# Editing a Nanobody Against the RelE Toxin, Loop by Loop

The target is RelE, a bacterial toxin that cuts messenger RNA on the ribosome. The binder is a nanobody, a single antibody domain that reaches its target mainly through three loops: CDR1, CDR2 and CDR3.

Target sequence, RelE: MKYEIIITEPFGRKLKKLRKKYPNIKNDLSELLSDMESSGVSGVPIPGLYNKVFKIRAASSDMKRGKSGGYRVVCYADDKNCDIYLLTLYAKTKNENIPVRDIQAVLKELGLNIPDD
Starting nanobody sequence: QVQLVESGGGSVQAGGSLRLSCAASGNSLSYYAVGWFRQAPGKEREGVAALISIFDDPYYADSVKGRFTVSLDNAKNTVYLQMNSLKPEDTALYYCAAVRDFRLGSSLAEERYDYWGQGTQVTVSA

Predicted starting complex, target first:
């Protein structure tokens, strides 16, 4: 099954910001994007978002401190249409979780619904 | 919402060069995918070149690879198509198009683009 990856404007804003500090981020994300296109999302569901929003890890070639860093990609999976929306992106430089309210704001900006089942 | 206006079309002899411009207003193109399309008389519109602005990642139709270059000037909010080594087969009405929330894998497919300019004519004589 093949999925289409949708690069959203909120995601693009984060990527543009991160690319100033991490110039190889495009290459670092390329394998993840290819895997999602061919196999769908294999990341961790974010609680409270009805198994529609996932967090996925990507290694960073620019971060010298090993695997404790890297990037986190947050995406919305529309399995009915085989679409994956990239919602936001951040560099993991310490133990932190993105607040659910921040993800909900991005979903609202994009007009994406979390189904009410 | 973005509005697009093309310019720079004209007539040129084969082997010559032209530079097309697409000035955008309303929003910054740095968060868009931008494409150039063309339609020759009696033919369907086809994708020529595209730029995924956030990746700085250009795509080209095989017929123009090595001859055409797409680029973005963020300060002027303007996309360019530099066309070198022009052939009579490049004669067409050229359109600029843009889309927010770009779909990967189909950058030259016209159905992916939401915003379109009016077109600028390019004529290449033998």

Residues are numbered sequentially along each chain as shown, not by an antibody numbering scheme. Structures and outcomes alike come from a prediction model, not from measurement, and real binding may differ.

## The site on RelE

The nanobody sits where a target strand, running through Glu4, Ile5, Ile6 and Ile7, leads into a helix carrying Glu9, Gly12, Arg13, Leu15, Lys16 and Arg19. The site is greasy in places and strongly charged in others.

In the starting model, CDR3 lies along the strand. Binder Phe102 and Leu104 pair with target Ile7 and Ile5, backbone to backbone, while binder Arg103 forms salt bridges with target Glu4 and Asp83. Binder Arg100 and Asp101 meet the start of the helix, near target Glu9. CDR1 adds Tyr31, which lies against the helix, and CDR2 adds Ile54, Phe55 and Asp57.

Each step below edits the template, meaning the best design so far. An edit is carried forward only if the new design is predicted to beat it.

## Where CDR2 and CDR3 meet the strand

What happens if two aromatic side chains are trimmed at once, phenylalanine 55 to leucine in CDR2 and phenylalanine 102 to valine in CDR3? The pair is computed to be neutral, about level with the template, so neither edit is kept. Phe55 packs against target Ile7, Leu15 and Lys26. Leu55 still reaches Ile7 and Lys26, exchanges Leu15 for Leu33, and gains a backbone hydrogen bond to Lys26. Residue 102 keeps its backbone pairing with target Ile7. Probably one greasy side chain can stand in for another here.

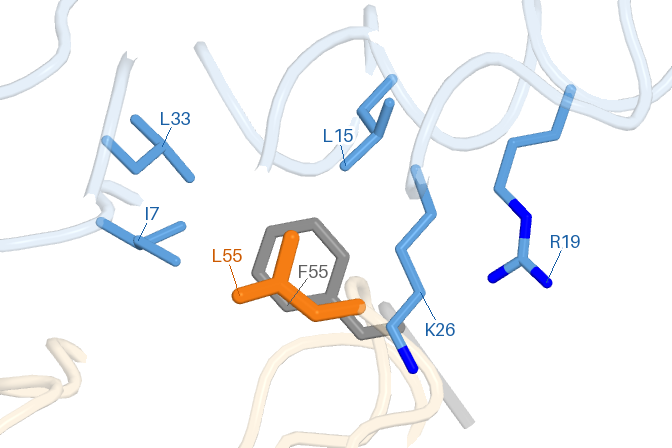
Close-up of phenylalanine 55 to leucine, with the old side chain in gray, the new one in orange and target residues Ile7, Leu15, Arg19, Lys26 and Leu33 in blue. Here and below, any dashes link polar atoms that lie close in one sampled model; only those that persist from model to model count as bonds in the text.

Could position 55 shrink further, phenylalanine to valine, while CDR3 takes arginine 103 to histidine and leucine 104 to tyrosine? This triple edit is predicted to bind far worse, and the template stands. The model no longer places the binder with confidence, so there are no new contacts to compare. At stake are the Phe55 packing, the salt bridges from Arg103 to target Glu4 and Asp83, and the packing of Leu104 on Ile5 and Ile7. A likely factor is the weaker charge of histidine, but three edits came together and none can be singled out.

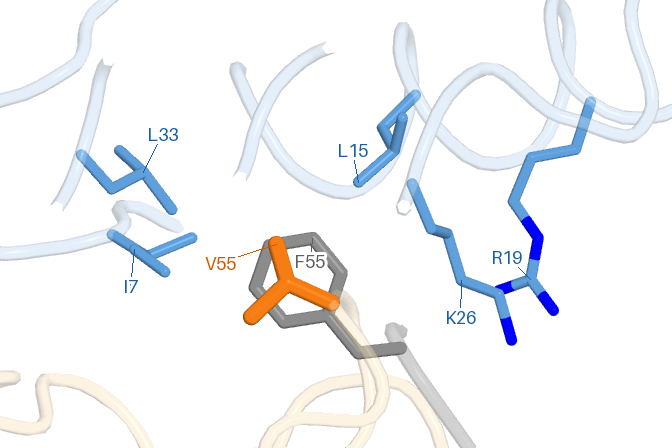
Close-up of phenylalanine 55 to valine, with target residues Ile7, Leu15, Arg19, Lys26 and Leu33.

## CDR1 and the CDR3 loop

Would a positive charge suit CDR1, with tyrosine 31 to arginine, alongside phenylalanine 102 to methionine in CDR3? By the score this pair is far inferior, and neither edit is kept. Tyr31 lies against target Glu9, Gly12, Arg13 and Lys16; the edited design has no trustworthy pose. Arginine could be drawn to Glu9, but it would probably be repelled by Arg13 and Lys16. How much the methionine contributes is unknown.

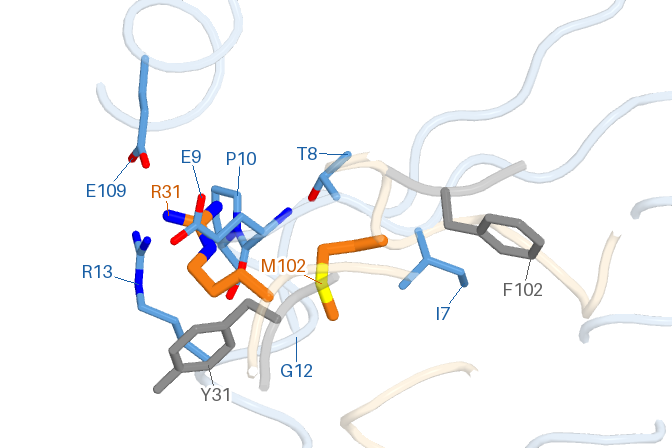
Close-up of tyrosine 31 to arginine and phenylalanine 102 to methionine, laid onto the earlier design's pose, with target residues Ile7, Thr8, Glu9, Pro10, Gly12, Arg13 and Glu109.

What if a charge appears in CDR1, serine 30 to arginine, while one disappears from CDR3, arginine 100 to phenylalanine? The combination is computed to be strongly unfavorable, and the template is unchanged. Ser30 makes only slight contact with target Lys16, whereas Arg100 packs on target Glu9 and forms a salt bridge with it. Phenylalanine cannot make that salt bridge, and Arg30 would probably repel Lys16. The model gives no dependable pose, so the two effects cannot be separated.

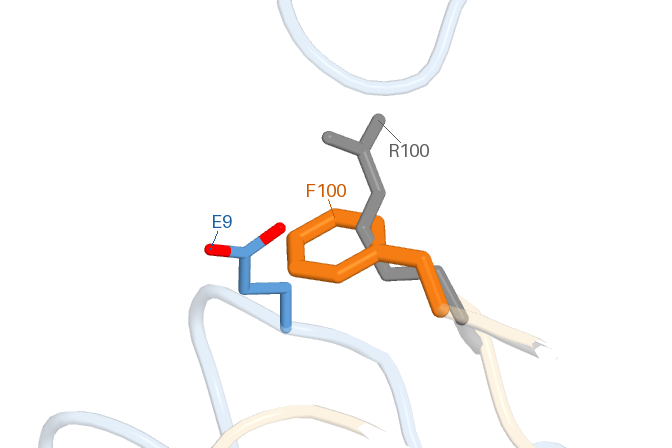
Close-up of arginine 100 to phenylalanine, laid onto the earlier design's pose, with target residue Glu9.

Can CDR3 absorb three edits, arginine 100 to aspartate, phenylalanine 102 to serine and leucine 104 to isoleucine? It is predicted to bind worse, though the drop is smaller than in the last few steps, and nothing is carried forward. Aspartate would set a negative charge near target Glu9, where Arg100 had offered an attractive one, and that is the likeliest problem. Serine gives up a large greasy side chain, while isoleucine is a close relative of leucine. Again the pose is too uncertain to show which edit matters most.

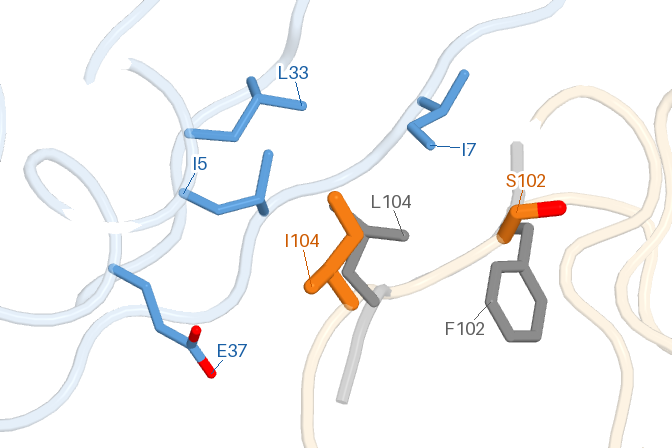
Close-up of leucine 104 to isoleucine and phenylalanine 102 to serine, with target residues Ile5, Ile7, Leu33 and Glu37.

## The far end of CDR2

Does a residue that never steadily touches the target matter? Take proline 58 to threonine, in CDR2. This single edit is predicted to bind better, and it joins the template. Residue 58 has no steady contact before or after. The gains lie elsewhere: binder Asp56 forms a salt bridge with target Arg19, and Phe102 now packs on Ile7 as well as pairing with it. Perhaps replacing the rigid proline lets the loop settle differently, but the contacts do not show how.

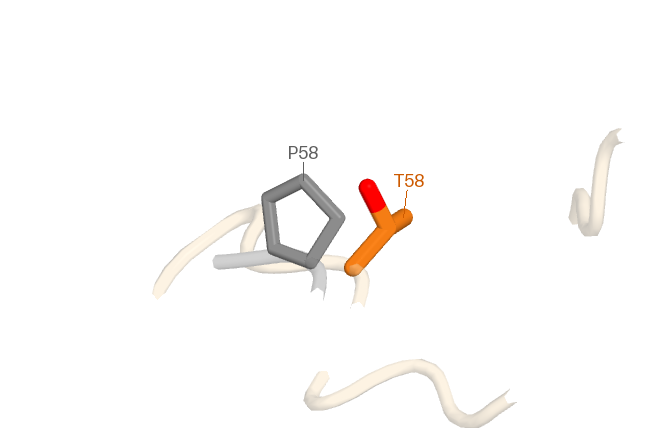
Close-up of proline 58 to threonine, where no target residue is close enough to be drawn.

## Arginine 103 and its surroundings

How much depends on arginine 103? Change it alone, to histidine. The result is far inferior by the score, so arginine stays. In the template, Arg103 forms salt bridges with target Glu4 and Asp83 and packs on Ile6. With histidine, the model loses its confident placement altogether. Histidine is shorter and mostly uncharged at neutral pH, so it probably cannot satisfy two acidic partners. Here, with one edit, the loss can be assigned to this position.

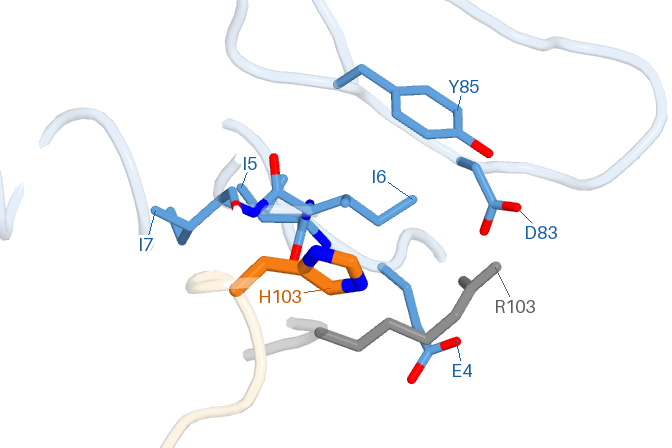
Close-up of arginine 103 to histidine, laid onto the earlier design's pose, with target residues Glu4, Ile5, Ile6, Ile7, Asp83 and Tyr85.

Would lysine, which keeps the charge, do better at 103 if tyrosine 31 also goes to phenylalanine and aspartate 101 to serine? The triple edit is computed to be unfavorable, and the template holds. The whole pose shifts. Lys103 only brushes target Glu4 and Glu37, Phe31 has no steady contact, and Ser101 touches Glu4 instead of Thr8 and the backbone of Glu9. Phe102 gains backbone pairing with Ile5 and packing on Leu33, but Phe55 loses its packing on Ile7 and its backbone hydrogen bond to Lys26, and Arg100 no longer packs on Glu9. Positive charge alone may not be enough at 103, though the other two edits blur the lesson.

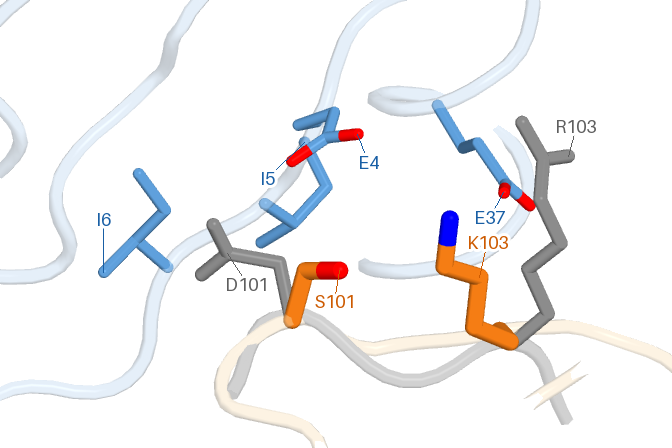
Close-up of arginine 103 to lysine and aspartate 101 to serine, with the old binder laid onto the new pose and target residues Glu4, Ile5, Ile6 and Glu37.

## Across all three loops

What if CDR1 takes tyrosine 31 to leucine and CDR3 takes aspartate 101 to asparagine? This pair is predicted to bind better, and both edits are carried forward. Leu31 keeps the packing on target Glu9, Gly12 and Arg13 but leaves Lys16, to which binder Ser30 now forms a hydrogen bond. Asn101 keeps its packing on Thr8 and its hydrogen bond to the backbone of Glu9. Ser53 adds a backbone hydrogen bond to Arg19, while Ile54 gives up its packing on Ile7. Asparagine is close to aspartate in size but uncharged, which probably suits a spot beside acidic Glu9. The two edits share the credit.

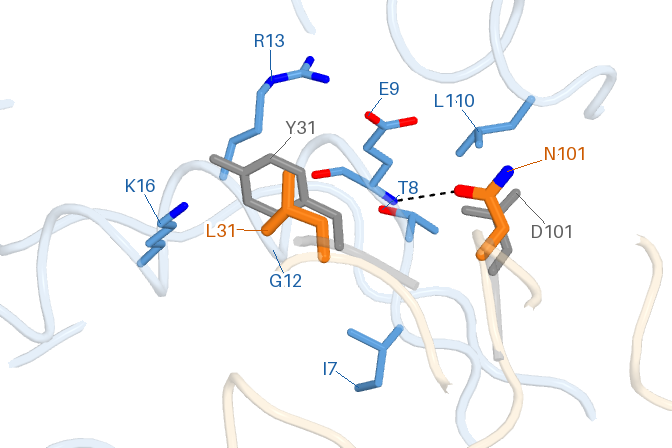
Close-up of aspartate 101 to asparagine and tyrosine 31 to leucine, with target residues Ile7, Thr8, Glu9, Gly12, Arg13, Lys16 and Leu110.

Next come three edits, one per loop: alanine 33 to leucine, phenylalanine 55 to leucine and arginine 100 to lysine. Do they help or hurt? Together they are superior by the score, and all three enter the template. The contacts do not explain why. Residue 33 touches nothing on the target before or after. Leu55 only grazes Ile7, Leu15, Arg19 and Lys26, and the backbone hydrogen bond to Lys26 is gone. Lys100 retains the salt bridge with Glu9 but not the packing. What can be said is that lysine keeps the positive charge that Glu9 probably favors.

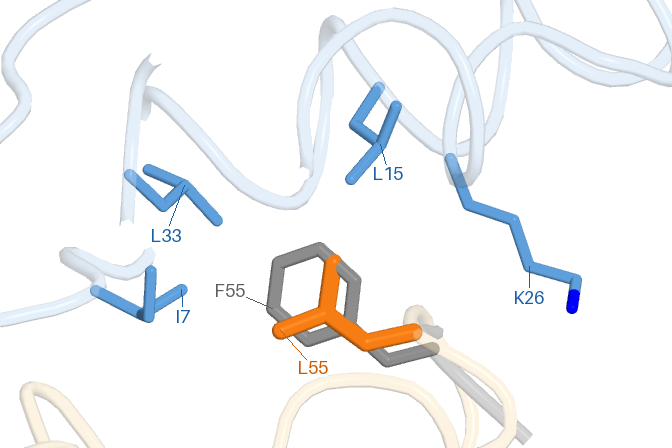
Close-up of phenylalanine 55 to leucine, with target residues Ile7, Leu15, Lys26 and Leu33.

How would the template take aspartate 56 to valine in CDR2 together with phenylalanine 102 to asparagine in CDR3? It is predicted to bind far worse, and both edits are dropped. Asp56 holds a salt bridge with target Arg19, which uncharged valine cannot form. Phe102 packs on Ile7, and polar asparagine is probably a poor match for that greasy neighbor. No reliable pose remains, so the blame stays shared.

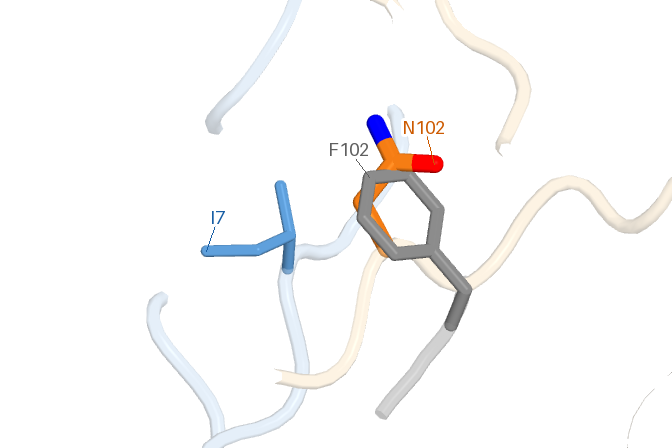
Close-up of phenylalanine 102 to asparagine, laid onto the earlier design's pose, with target residue Ile7.

## Around the target's helix

Is serine 28, at the edge of CDR1, replaceable by glycine? By the score the edit is far inferior, and serine stays. That is a large effect for a residue that makes only light contact with target Lys16, and the contacts do not account for it. Glycine makes a backbone more flexible, so a less settled CDR1 is one possibility. The edited design has no confident placement to check this against.

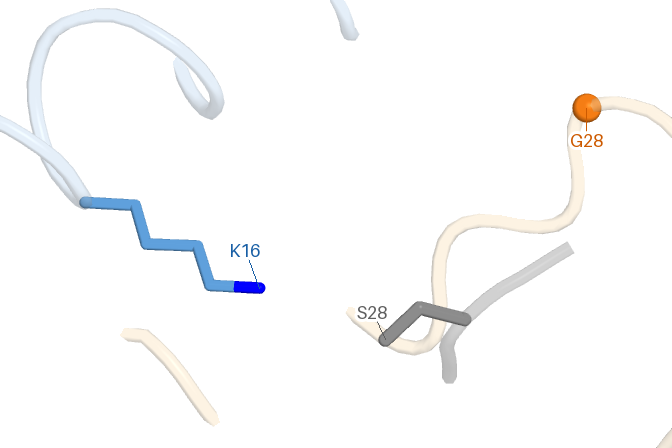
Close-up of serine 28 to glycine, laid onto the earlier design's pose, with target residue Lys16.

Does isoleucine 54 to valine, the loss of a single carbon in CDR2, register at all? The edit is computed to be neutral, and the template keeps isoleucine. Ile54 packs on target Leu15 and Lys16 and forms a backbone hydrogen bond to Arg19. Val54 does all of this and also touches Gly12, while Asn101 loses its packing on Thr8. The two side chains are probably similar enough to be interchangeable here.

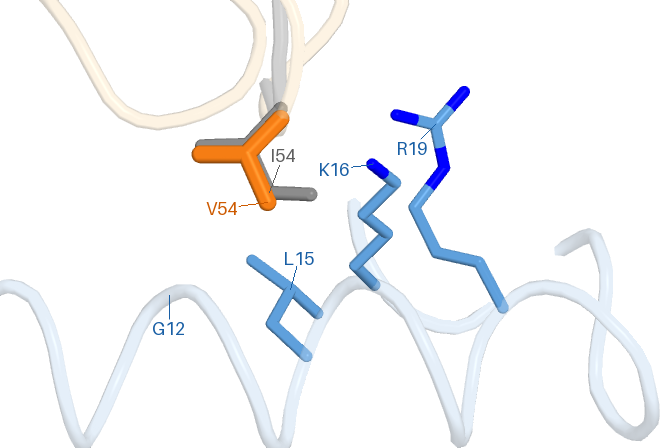
Close-up of isoleucine 54 to valine, with target residues Gly12, Leu15, Lys16 and Arg19.

What of serine 30 to asparagine in CDR1, paired with arginine 112 to glycine at the end of CDR3? The pair is predicted to bind worse, and neither edit is kept. Asn30 merely skims target Lys16, where Ser30 had a hydrogen bond. Gly112 has no steady contact, where Arg112 had a salt bridge with Glu4. Losing that charge pairing is a plausible cause, but the step does not separate the two edits.

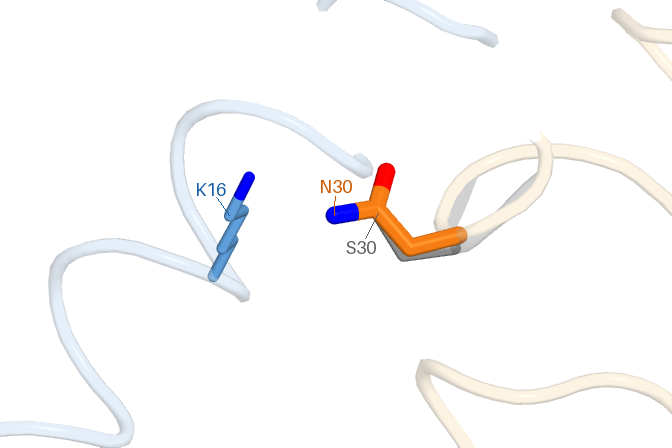
Close-up of serine 30 to asparagine, with target residue Lys16.

Could leucine 31 become glutamate and find a partner in the helix's positive charges? It does find one, yet the edit is computed to be strongly unfavorable, and leucine remains. Glu31 forms a salt bridge with target Lys16, but it also sits close to Glu9, which carries the same charge. The packing of Leu31 on Gly12, Arg13 and Lys16 is gone. Lys100 gains packing on Glu9, while Ile54 loses Lys16 and Asn101 loses Thr8. Repulsion from Glu9 probably outweighs the new salt bridge.

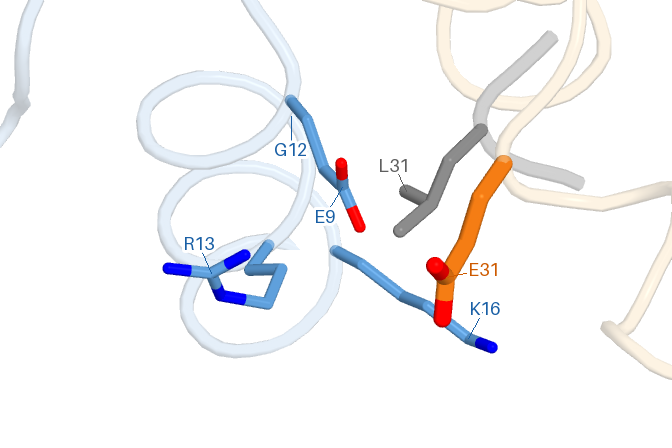
Close-up of leucine 31 to glutamate, with target residues Glu9, Gly12, Arg13 and Lys16.

## CDR3 along the strand and helix start

What if aspartate 56 goes to tyrosine in CDR2, while asparagine 101 goes to glycine and leucine 104 to phenylalanine in CDR3? This triple edit is far inferior by the score, and the template is untouched. Tyrosine cannot replace Asp56's salt bridge with target Arg19, and glycine has no side chain to hydrogen-bond to the backbone of Glu9. Phenylalanine is greasy like leucine but bulkier, perhaps too bulky beside Ile5 and Ile7. Without a dependable pose, the three cannot be ranked.

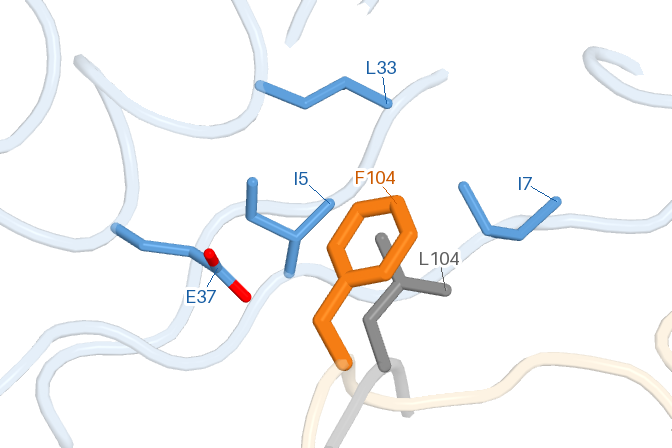
Close-up of leucine 104 to phenylalanine, laid onto the earlier design's pose, with target residues Ile5, Ile7, Leu33 and Glu37.

Can asparagine 101 be swapped for threonine, another small polar residue? The edit is predicted to bind far worse, so asparagine stays. Thr101 still packs on target Thr8, but the hydrogen bond to the backbone of Glu9 is lost. Since only this residue changes, that bond is probably worth much more than the packing.

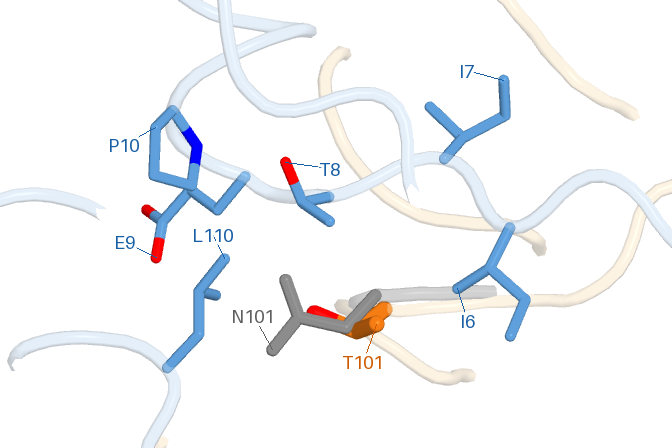
Close-up of asparagine 101 to threonine, with target residues Ile6, Ile7, Thr8, Glu9, Pro10 and Leu110.

## The design that remains

The best design overall carries six edits: tyrosine 31 to leucine, alanine 33 to leucine, phenylalanine 55 to leucine, proline 58 to threonine, arginine 100 to lysine and aspartate 101 to asparagine. It is predicted to bind far better than the starting nanobody, with a confidently modelled interface.

Final nanobody sequence: QVQLVESGGGSVQAGGSLRLSCAASGNSLSLYLVGWFRQAPGKEREGVAALISILDDTYYADSVKGRFTVSLDNAKNTVYLQMNSLKPEDTALYYCAAVKNFRLGSSLAEERYDYWGQGTQVTVSA

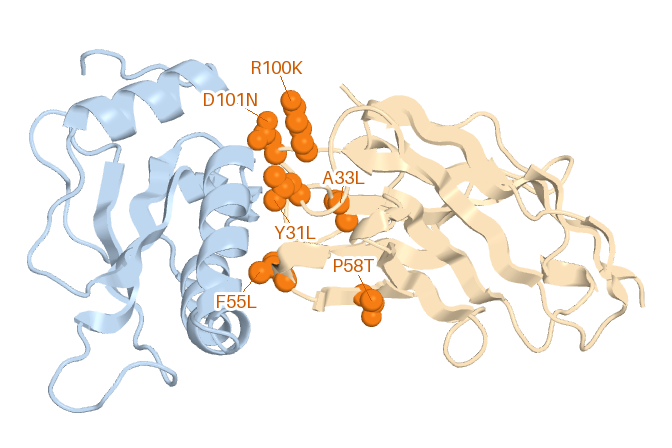
The whole final complex, with the target in pale blue, the binder in pale orange and the side chains that differ from the start as orange spheres.

## What this target wants from a binder

The predictions favor a CDR3 that runs along RelE's strand and matches its charges. Arginine at 103 is the clearest need: it faces target Glu4 and Asp83, and histidine alone is enough to undo the design. Position 101 favors asparagine, whose side chain hydrogen-bonds to the backbone of Glu9; threonine fails to replace it. Position 100 appears to want a positive charge opposite Glu9, either arginine or lysine.

Facing the helix, position 31 favors an uncharged, greasy side chain such as leucine. Glutamate there is costly even with a salt bridge, and arginine fared badly in company. Position 54 accepts isoleucine or valine.

Other lessons are less certain because edits came together. Keeping Asp56 opposite target Arg19, Arg112 opposite Glu4, Ser30 beside Lys16 and leucine at 104 is the safer course. Greasy residues look preferable at 102, though methionine there was part of a failed pair. Position 55 tolerates leucine.

Finally, residues with little or no contact still count. Threonine is favored over proline at 58, and serine over glycine at 28, for reasons the contacts do not reveal. What to avoid, on these predictions, is a charge placed near its own kind, a lost partner for Glu4, Glu9 or Asp83, and the assumption that a residue far from the target is free to change.